# Tuning a nanobody against a DUF2188 protein

The target was a DUF2188 domain-containing protein from Phenylobacterium.

Target sequence: MAQPVQLEIRVRNGAWILQRDGDDVRPYGHADEAVHDAVRLAHDLIHTGQPAEVRLEAAAGKLIEVDLAEPGRVAGADGGEERSAVVPDRSPSA

Starting nanobody, numbered sequentially along the chain: QVQLQESGGGLVQAGGSLRLSCAASGFTVEDYMDGWYRQAPGKEREFVAAILRLAIAVYADSVKGRFTISRDNAKNTVYLQMNSLKPEDTAVYYCAAKIFRDSEPDEYWGQGTQVTVSS

Here is the predicted structure of the unmutated complex.
């Protein structure tokens, strides 16, 4: 009966905009940053008992579900070189 | 001028593998979101996989664990490795890029490549 909080990352005017239930939350210069923050927010909501989903805008207006179990996973960039081995410690302890 | 050209499609038996390539010109694939989409006859085009600027990959549920998207920045090319193919994967596969340029459309599409998976 309760609907999940919808965390959507959409493209607008050259920026990736995180929206929560249709309301703009903040812009990002890279979609990866928005995905990381959205997934963290979704996990926080779920831990408080609030269901949440993360979706990302792809081409043709498709909204695609982001897998909360593997946030920030990097697939074979630059011929297999990994770039997400170190996650900056900028927000978790606030 | 932005162009995307898919290759690597073909006929394969169920359980087999194919690797699709999307060669790009007129933009740098690393700088934008690039992805693969597919369309079976009589159906809407659907999302398959995308790779983001910092190399996070996103997949449709129907292909997770079987398909892998990757990018070779030196060749300006995006790949889709398709393993454990099923007949329901039969479709025309398109690559697309979301590009943020002043006077250009925000999306570009390739011509498509046919993938046929026989049972």
């Amino acid at each position: 009966m309760a609907q999940p909080v919808q965390l959507e990352i959409r493209v607008r005017n050259g920026a990736w905009i995180l929206q929560r239930d249709g309301d703009d939350v903040r812009p990002y210069g890279h979609a990866d940053e928005a995905v990381h923050d959205a997934v963290r927010l979704a996990h926080d909501l779920i831990h408080t008992g609030q269901p949440a989903e993360v979706r990302l805008e792809a081409a043709a207006g498709k909204l695609i579900e982001v897998d909360l179990a593997e946030p920030g996973r990097v697939a074979g960039a630059d011929g297999g070189e990994e770039r997400s081995a170190v996650v900056p410690d900028r927000s978790p302890s606030a | 001028q932005v162009q995307l050209q898919e290759s690597g499609g073909g006929l394969v038996q169920a359980g087999g593998s194919l690797r699709l390539s999307c060669a790009a010109s007129g933009f740098t694939v690393e700088d934008y979101m690039d992805g693969w989409y597919r369309q079976a006859p009589g159906k809407e085009r659907e999302f398959v996989a995308a790779i983001l600027r910092l190399a996070i990959a996103v997949y449709a549920d129907s292909v997770k664990g079987r398909f892998t998207i990757s990018r070779d920045n030196a060749k300006n090319t995006v790949y889709l490795q398709m393993n454990s193919l099923k007949p329901e994967d039969t479709a025309v596969y398109y690559c697309a890029a979301k590009i943020f340029r002043d006077s250009e459309p925000d999306e570009y599409w390739g011509q498509g490549t046919q993938v046929t998976v026989s049972s």

All structures and binding outcomes here were computed predictions, and none was measured in an experiment.

## The CDR2 loop

In round 1, predicted binding to the target improved after Ile56→Leu. In the binder's CDR2 loop, Ile56 had rested against the target's Asp32 and Gly72. Leucine kept the Gly72 contact and a backbone hydrogen bond to Asp32, but leaned on the target's Val35 as the pose shifted. Branching farther from the backbone may have helped it reach this nonpolar helix residue. The variant became the baseline, the design to beat.

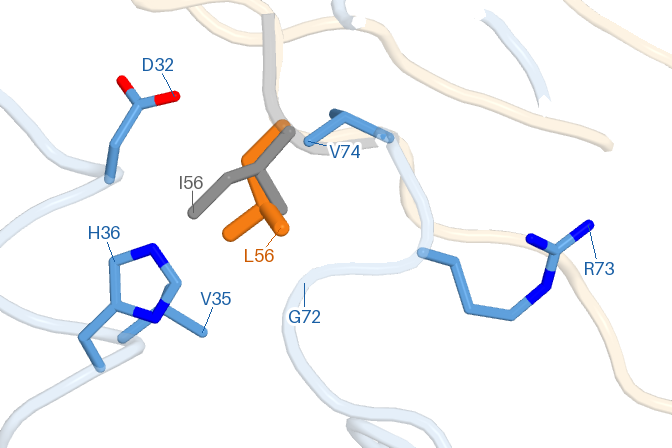
Ile56→Leu near target Asp32, Val35 and Gly72, with the old binder overlaid on the new pose, the old side chain gray, the new one orange and target residues blue. Dashes in these pictures mark polar contacts in a single prediction; a bond that most other predictions lack is treated as absent in the text.

For Leu54→Arg + Glu107→Met in round 2, the computed verdict was strongly unfavorable. Binder Leu54 had touched target Asp32 and hydrogen-bonded to it through the backbone, while Glu107 in CDR3 had contacted target Ala59 and Ala60. The variant could not be placed reliably on the target, so no new contacts could explain the loss.

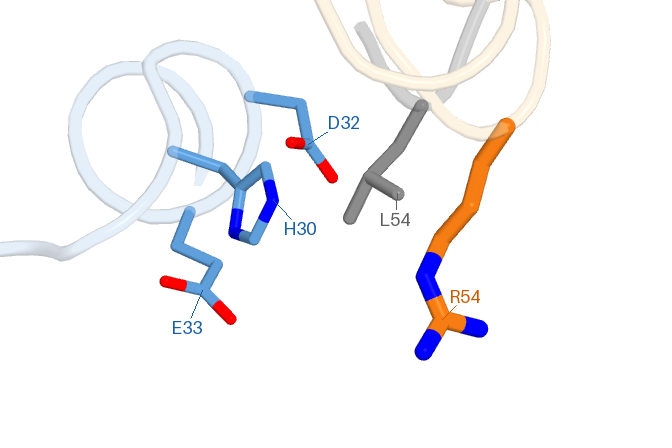
Leu54→Arg beside target His30, Asp32 and Glu33.

The Arg53→Thr + Pro105→Leu variant of round 3 showed reduced predicted binding. Threonine preserved arginine's contact with target His30 and its backbone hydrogen bond to target Asp32. In CDR3, leucine lay against target Val11 as proline had. The pose moved, but the contacts offered no explanation, and both changes were dropped.

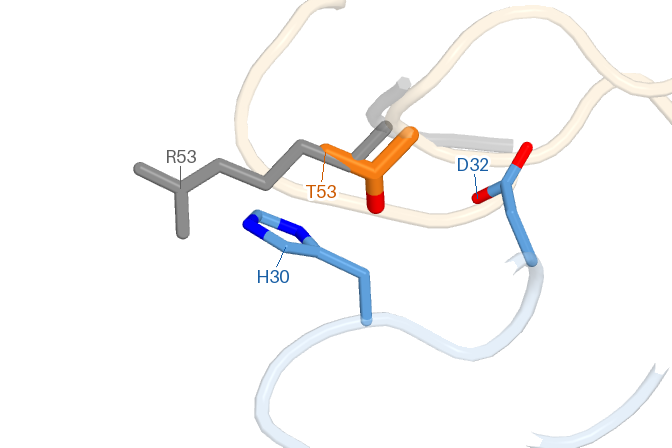
Arg53→Thr beside target His30 and Asp32.

## CDR3 and the target's strands

Round 4 put Glu107→Val on the binder, and modelled binding fell below the baseline. Valine still touched target Ala59, but its side chain could not replace glutamate's hydrogen bond to the backbone of target Ala60. The binder shifted, and its framework lost the contact of Tyr37 with target Ala58 and the backbone hydrogen bond of Arg45 to target Lys62. Glutamate, which may have pinned this edge in place, was retained.

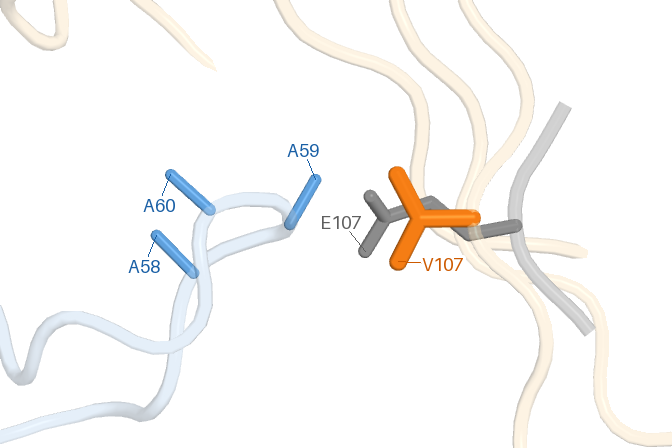
Glu107→Val with target Ala58, Ala59 and Ala60.

In round 5, Lys98→Met + Phe100→Ile brought a large gain in predicted affinity. Binder Lys98 had formed a salt bridge with target Glu57 and lain against target Val11 and Ala58. Methionine gave up the charge pair and settled on target Ala58 and Ala59. Isoleucine kept phenylalanine's target partners, Val11, Gly14 and Trp16, while binder Asp102 gained a hydrogen bond to that glycine, backbone to backbone.

This largely nonpolar patch may have preferred an uncharged side chain at 98, a smaller one at 100, or both. The two changes were not separated, and they entered the baseline together.

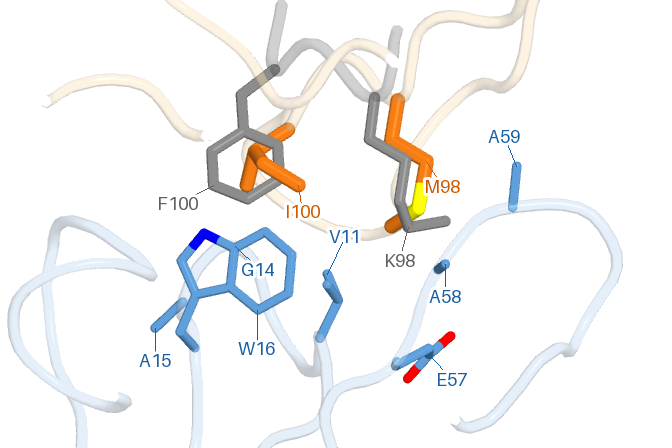
Lys98→Met + Phe100→Ile among target Val11, Gly14, Trp16, Glu57, Ala58 and Ala59.

Expected binding after Glu107→Met, in round 6, dropped sharply. Like valine, methionine touched target Ala59 without bonding to the Ala60 backbone. Binder Arg45 again lost its bond to target Lys62, and binder Trp109 came away from target Ala60. Two differently shaped nonpolar replacements had now lost ground, suggesting that glutamate's hydrogen bond mattered. This change might also have accounted for round 2, leaving the effect of Leu54→Arg unknown.

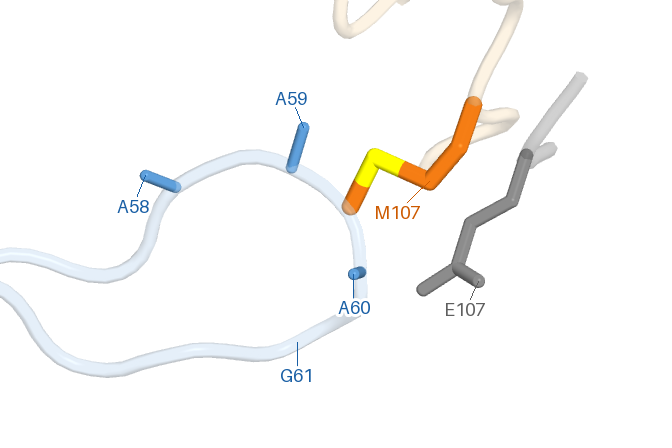
Glu107→Met along the target stretch from Ala58 to Gly61.

## The seat of binder position 52 and the CDR3 tip

Round 7 tried Leu52→Arg + Ser103→Lys, and the predicted verdict was heavily unfavorable. Binder Leu52 had nestled among target Ala31, Asp32 and Leu56. Arginine instead lay along target Asp32 and Val35, forming salt bridges with Asp32 and Glu70. In the altered pose, binder Ala55 and Leu56 lost their backbone hydrogen bonds to that aspartate, a cost the new charge pairs apparently did not repay. Binder Ser103 had only grazed target Asn13 and Gly14, and lysine found no lasting partner.

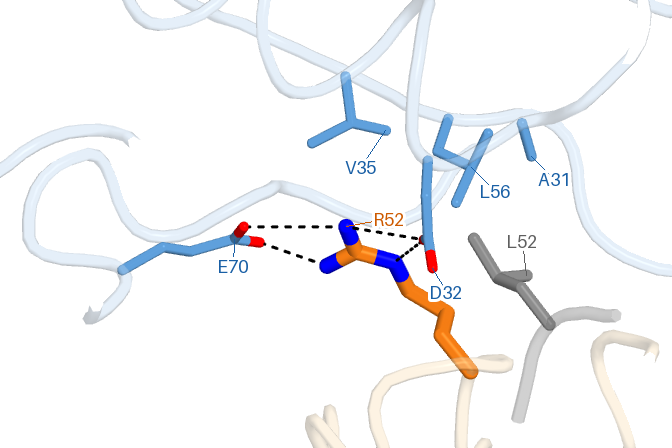
Leu52→Arg with target Ala31, Asp32, Val35, Leu56 and Glu70.

The Ile100→Arg + Arg101→Lys variant showed weaker modelled binding in round 8. Arginine at 100 kept only target Val11, losing Gly14 and Trp16, and lysine at 101 gave up a faint touch on Gly14. The backbone bonds from binder Asp102 to target Gly14 and from binder Ala55 to target Asp32 also disappeared. A charged group probably suited the nonpolar patch poorly, although neither change was tested alone. The baseline stood.

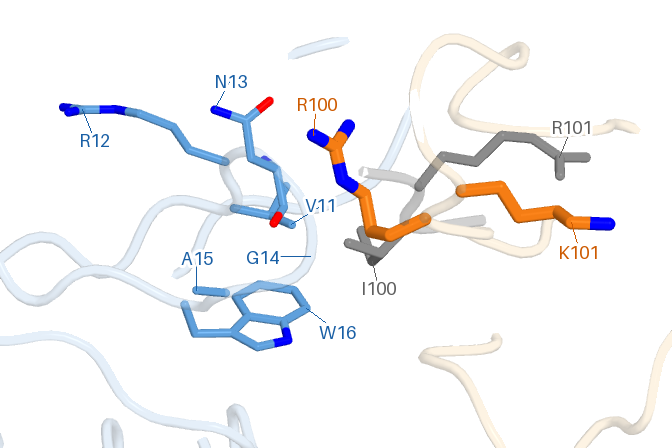
Ile100→Arg + Arg101→Lys beside the target segment from Val11 to Trp16.

With Leu52→Tyr on the binder in round 9, predicted binding went down against the baseline. Tyrosine kept target Ala31 and Leu56, traded Asp32 for Trp16, and hydrogen-bonded to the backbone of target Glu57. The shifted pose added backbone bonds elsewhere, but binder Met33 left target Trp16 and Leu56 and picked up Ala59. The larger ring may have made its contacts at the expense of that neighbor's packing.

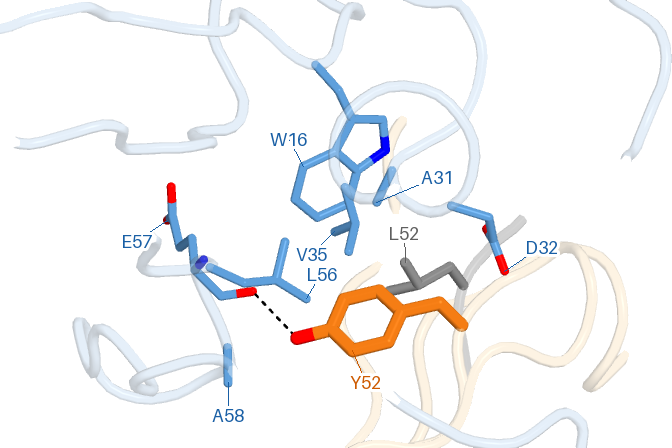
Leu52→Tyr among target Trp16, Ala31, Leu56 and Glu57.

Round 10's variant, Leu52→Arg + Leu56→Ile, suffered a large loss in computed affinity. Arginine again formed a salt bridge with target Asp32 while abandoning target Ala31 and Leu56. The restored isoleucine made no stable contact, whereas leucine had held target Asp32 and Val35. As in round 7, binder positions 55 and 56 lost their backbone bonds to the aspartate, which pointed to the shared arginine without isolating it.

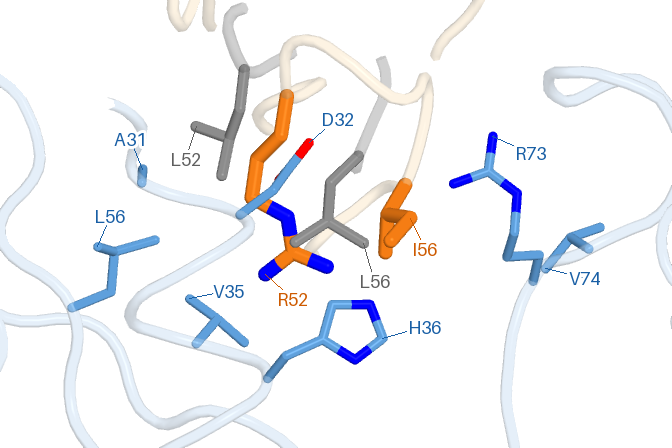
Leu52→Arg + Leu56→Ile near target Ala31, Asp32, Val35 and Leu56.

## The far end of CDR2 and the interface rim

Predicted binding after Ala57→Thr + Val58→Ile improved in round 11. Binder Ala57 had lacked a steady partner, and threonine reached target Val74. Isoleucine sat on target Ile64, as valine had, with one more carbon to offer. Modestly larger side chains may have filled spare room, though their separate shares were unknown. Binder Asp102 lost its backbone bond to target Gly14, so that bond seemed dispensable. Both changes joined the baseline.

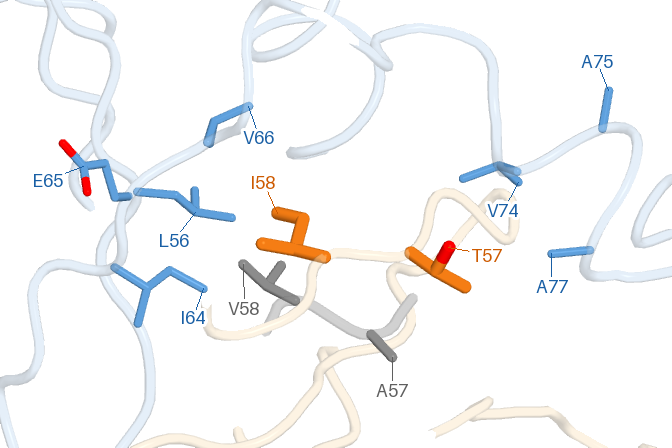
Ala57→Thr + Val58→Ile with target Ile64, Val66 and Val74.

For Ser103→Gln in round 12, the modelled verdict was neutral. Both side chains merely brushed target Asn13 and Gly14, so swapping one uncharged polar residue for another probably had little to act on. Serine stayed in the baseline.

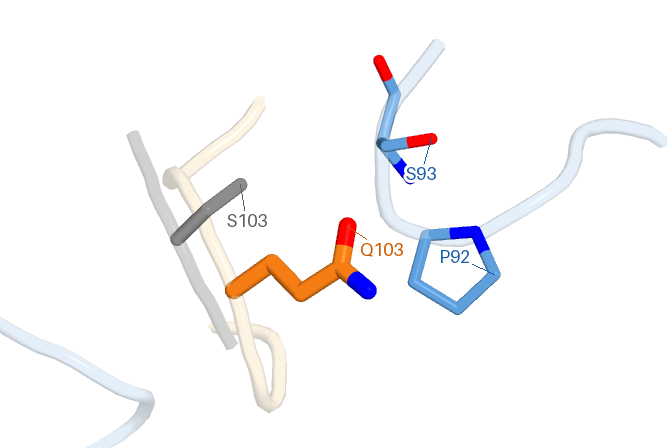
Ser103→Gln shown with target Pro92 and Ser93.

## Around the target's Trp16 and Ala31

The Thr28→Met + Leu52→Tyr variant of round 13 showed greatly reduced predicted binding. In CDR1, Thr28 had skimmed the target loop from Val86 to Asp89, and methionine made no consistent contact. Tyrosine repeated its round 9 interactions, and binder Met33 again lost target Trp16. Binder Asp31 also lost its hydrogen bond to that tryptophan and its packing against target His30. Because the baseline had changed since round 9, the steeper fall could not be assigned to methionine alone.

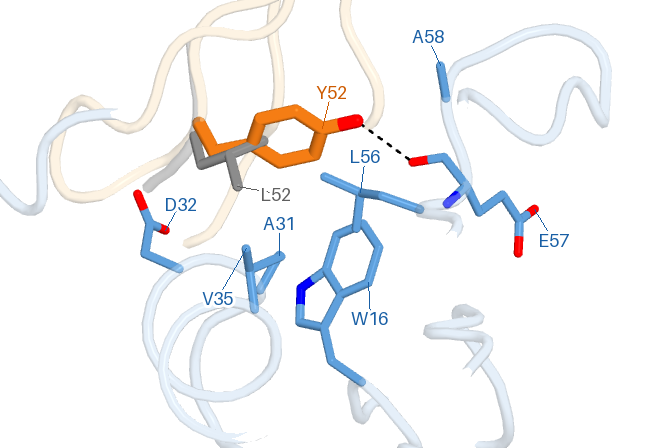
Leu52→Tyr with target Trp16, Ala31, Asp32, Leu56 and Glu57.

Round 14 placed Thr57→Ile + Met98→Asn on the binder, and expected binding fell far below the baseline. Isoleucine lost threonine's hold on target Val74 and only grazed target residues Pro71 to Arg73. Binder Met98 had been resting on target Trp16 and Ala58, which the shorter, polar asparagine hardly reached. Binder Asp31 lost its hydrogen bonds to target Trp16 and His30 as well. Poorer packing at either changed site could have been responsible.

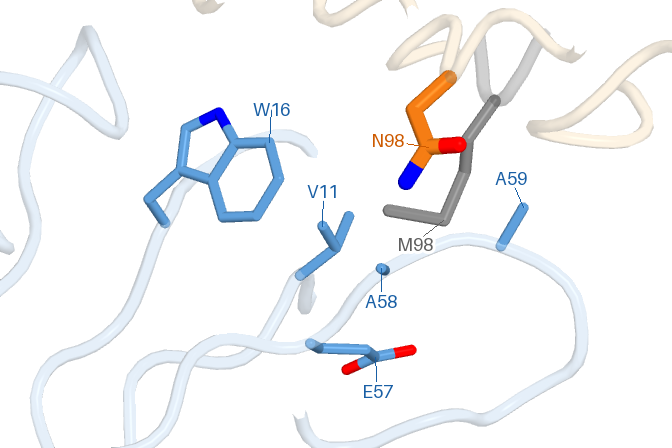
Met98→Asn near target Trp16, Glu57, Ala58 and Ala59.

In round 15, Leu52→Phe produced a large loss in predicted affinity. Phenylalanine touched the same target residues as leucine, Ala31, Asp32 and Leu56, so its own contacts did not explain the result. The pose moved, however, and binder Asp31 lost its bond to target Trp16 while binder Lys64 stopped packing against target Asp67. Every replacement tried at 52 was larger than leucine, suggesting that extra bulk there forced the binder to sit differently.

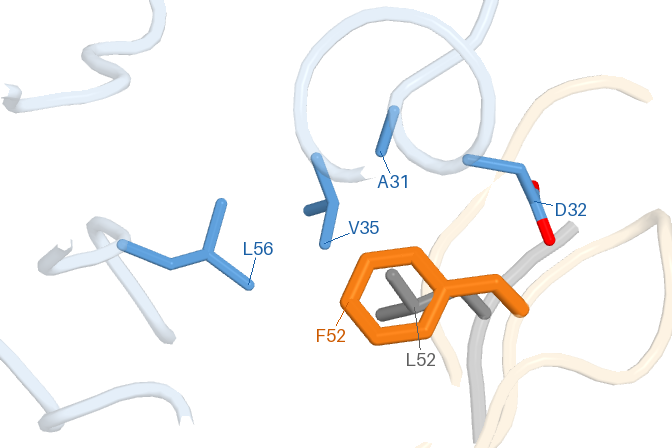
Leu52→Phe among target Ala31, Asp32, Val35 and Leu56.

Computed binding after Phe27→Ala + Asp31→Gln declined in round 16. Binder Phe27 had lightly touched target Val87 to Asp89, and binder Asp31 had hydrogen-bonded to target Trp16 and His30. Neither replacement held a steady contact. Binder Tyr32 moved onto the tryptophan, but binder Met33 and Met98 both left it. The aspartate's lost bonds seemed the likelier cause, although removing the phenylalanine could also have reshaped CDR1. Neither change was kept.

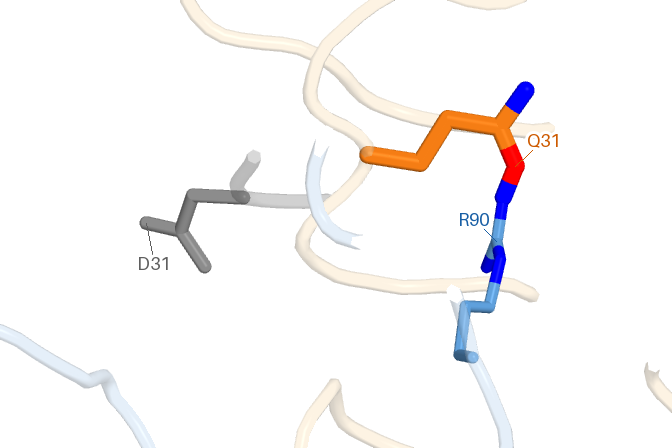
Asp31→Gln shown with target Arg90, the old binder overlaid on the new pose.

## The whole interface

The best design was the baseline set in round 11, carrying Ile56→Leu + Ala57→Thr + Val58→Ile + Lys98→Met + Phe100→Ile. It was predicted to bind far better than the starting nanobody, with a confidently modelled interface.

Final sequence: QVQLQESGGGLVQAGGSLRLSCAASGFTVEDYMDGWYRQAPGKEREFVAAILRLALTIYADSVKGRFTISRDNAKNTVYLQMNSLKPEDTAVYYCAAMIIRDSEPDEYWGQGTQVTVSS

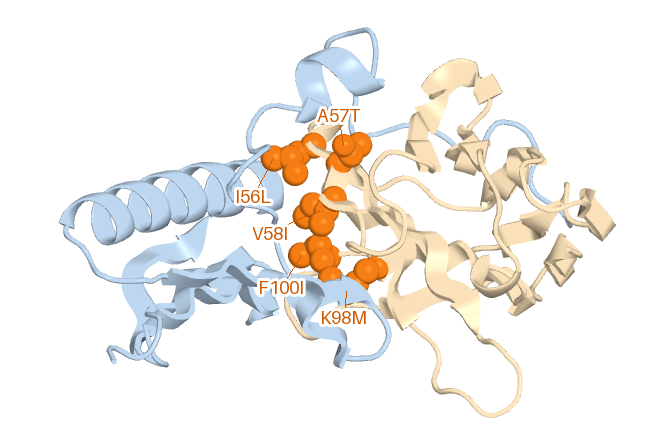
The final complex, with the target pale blue, the binder pale orange and side chains that differ from the start as orange spheres.

The predictions favored medium-sized nonpolar side chains on the binder: Met33, Met98 and Ile100 around target Trp16, Leu52 against target Ala31 and Leu56, the binder's own Leu56 on target Val35, and Ile58 on target Ile64. The small, polar Thr57 extended this packing to target Val74. They also favored keeping the polar anchors, namely the CDR2 backbone around target Asp32, binder Asp31 bonded to target Trp16 and His30, and binder Glu107 bonded to the backbone of target Ala60.

They disfavored aromatic rings at binder position 52 and nonpolar replacements at 107. On the evidence of paired changes only, they also disfavored arginine at 52 or 100, asparagine at 98 and glutamine at 31. Overall, they preferred modest adjustments in packing to new salt bridges or larger rings that unsettled existing contacts.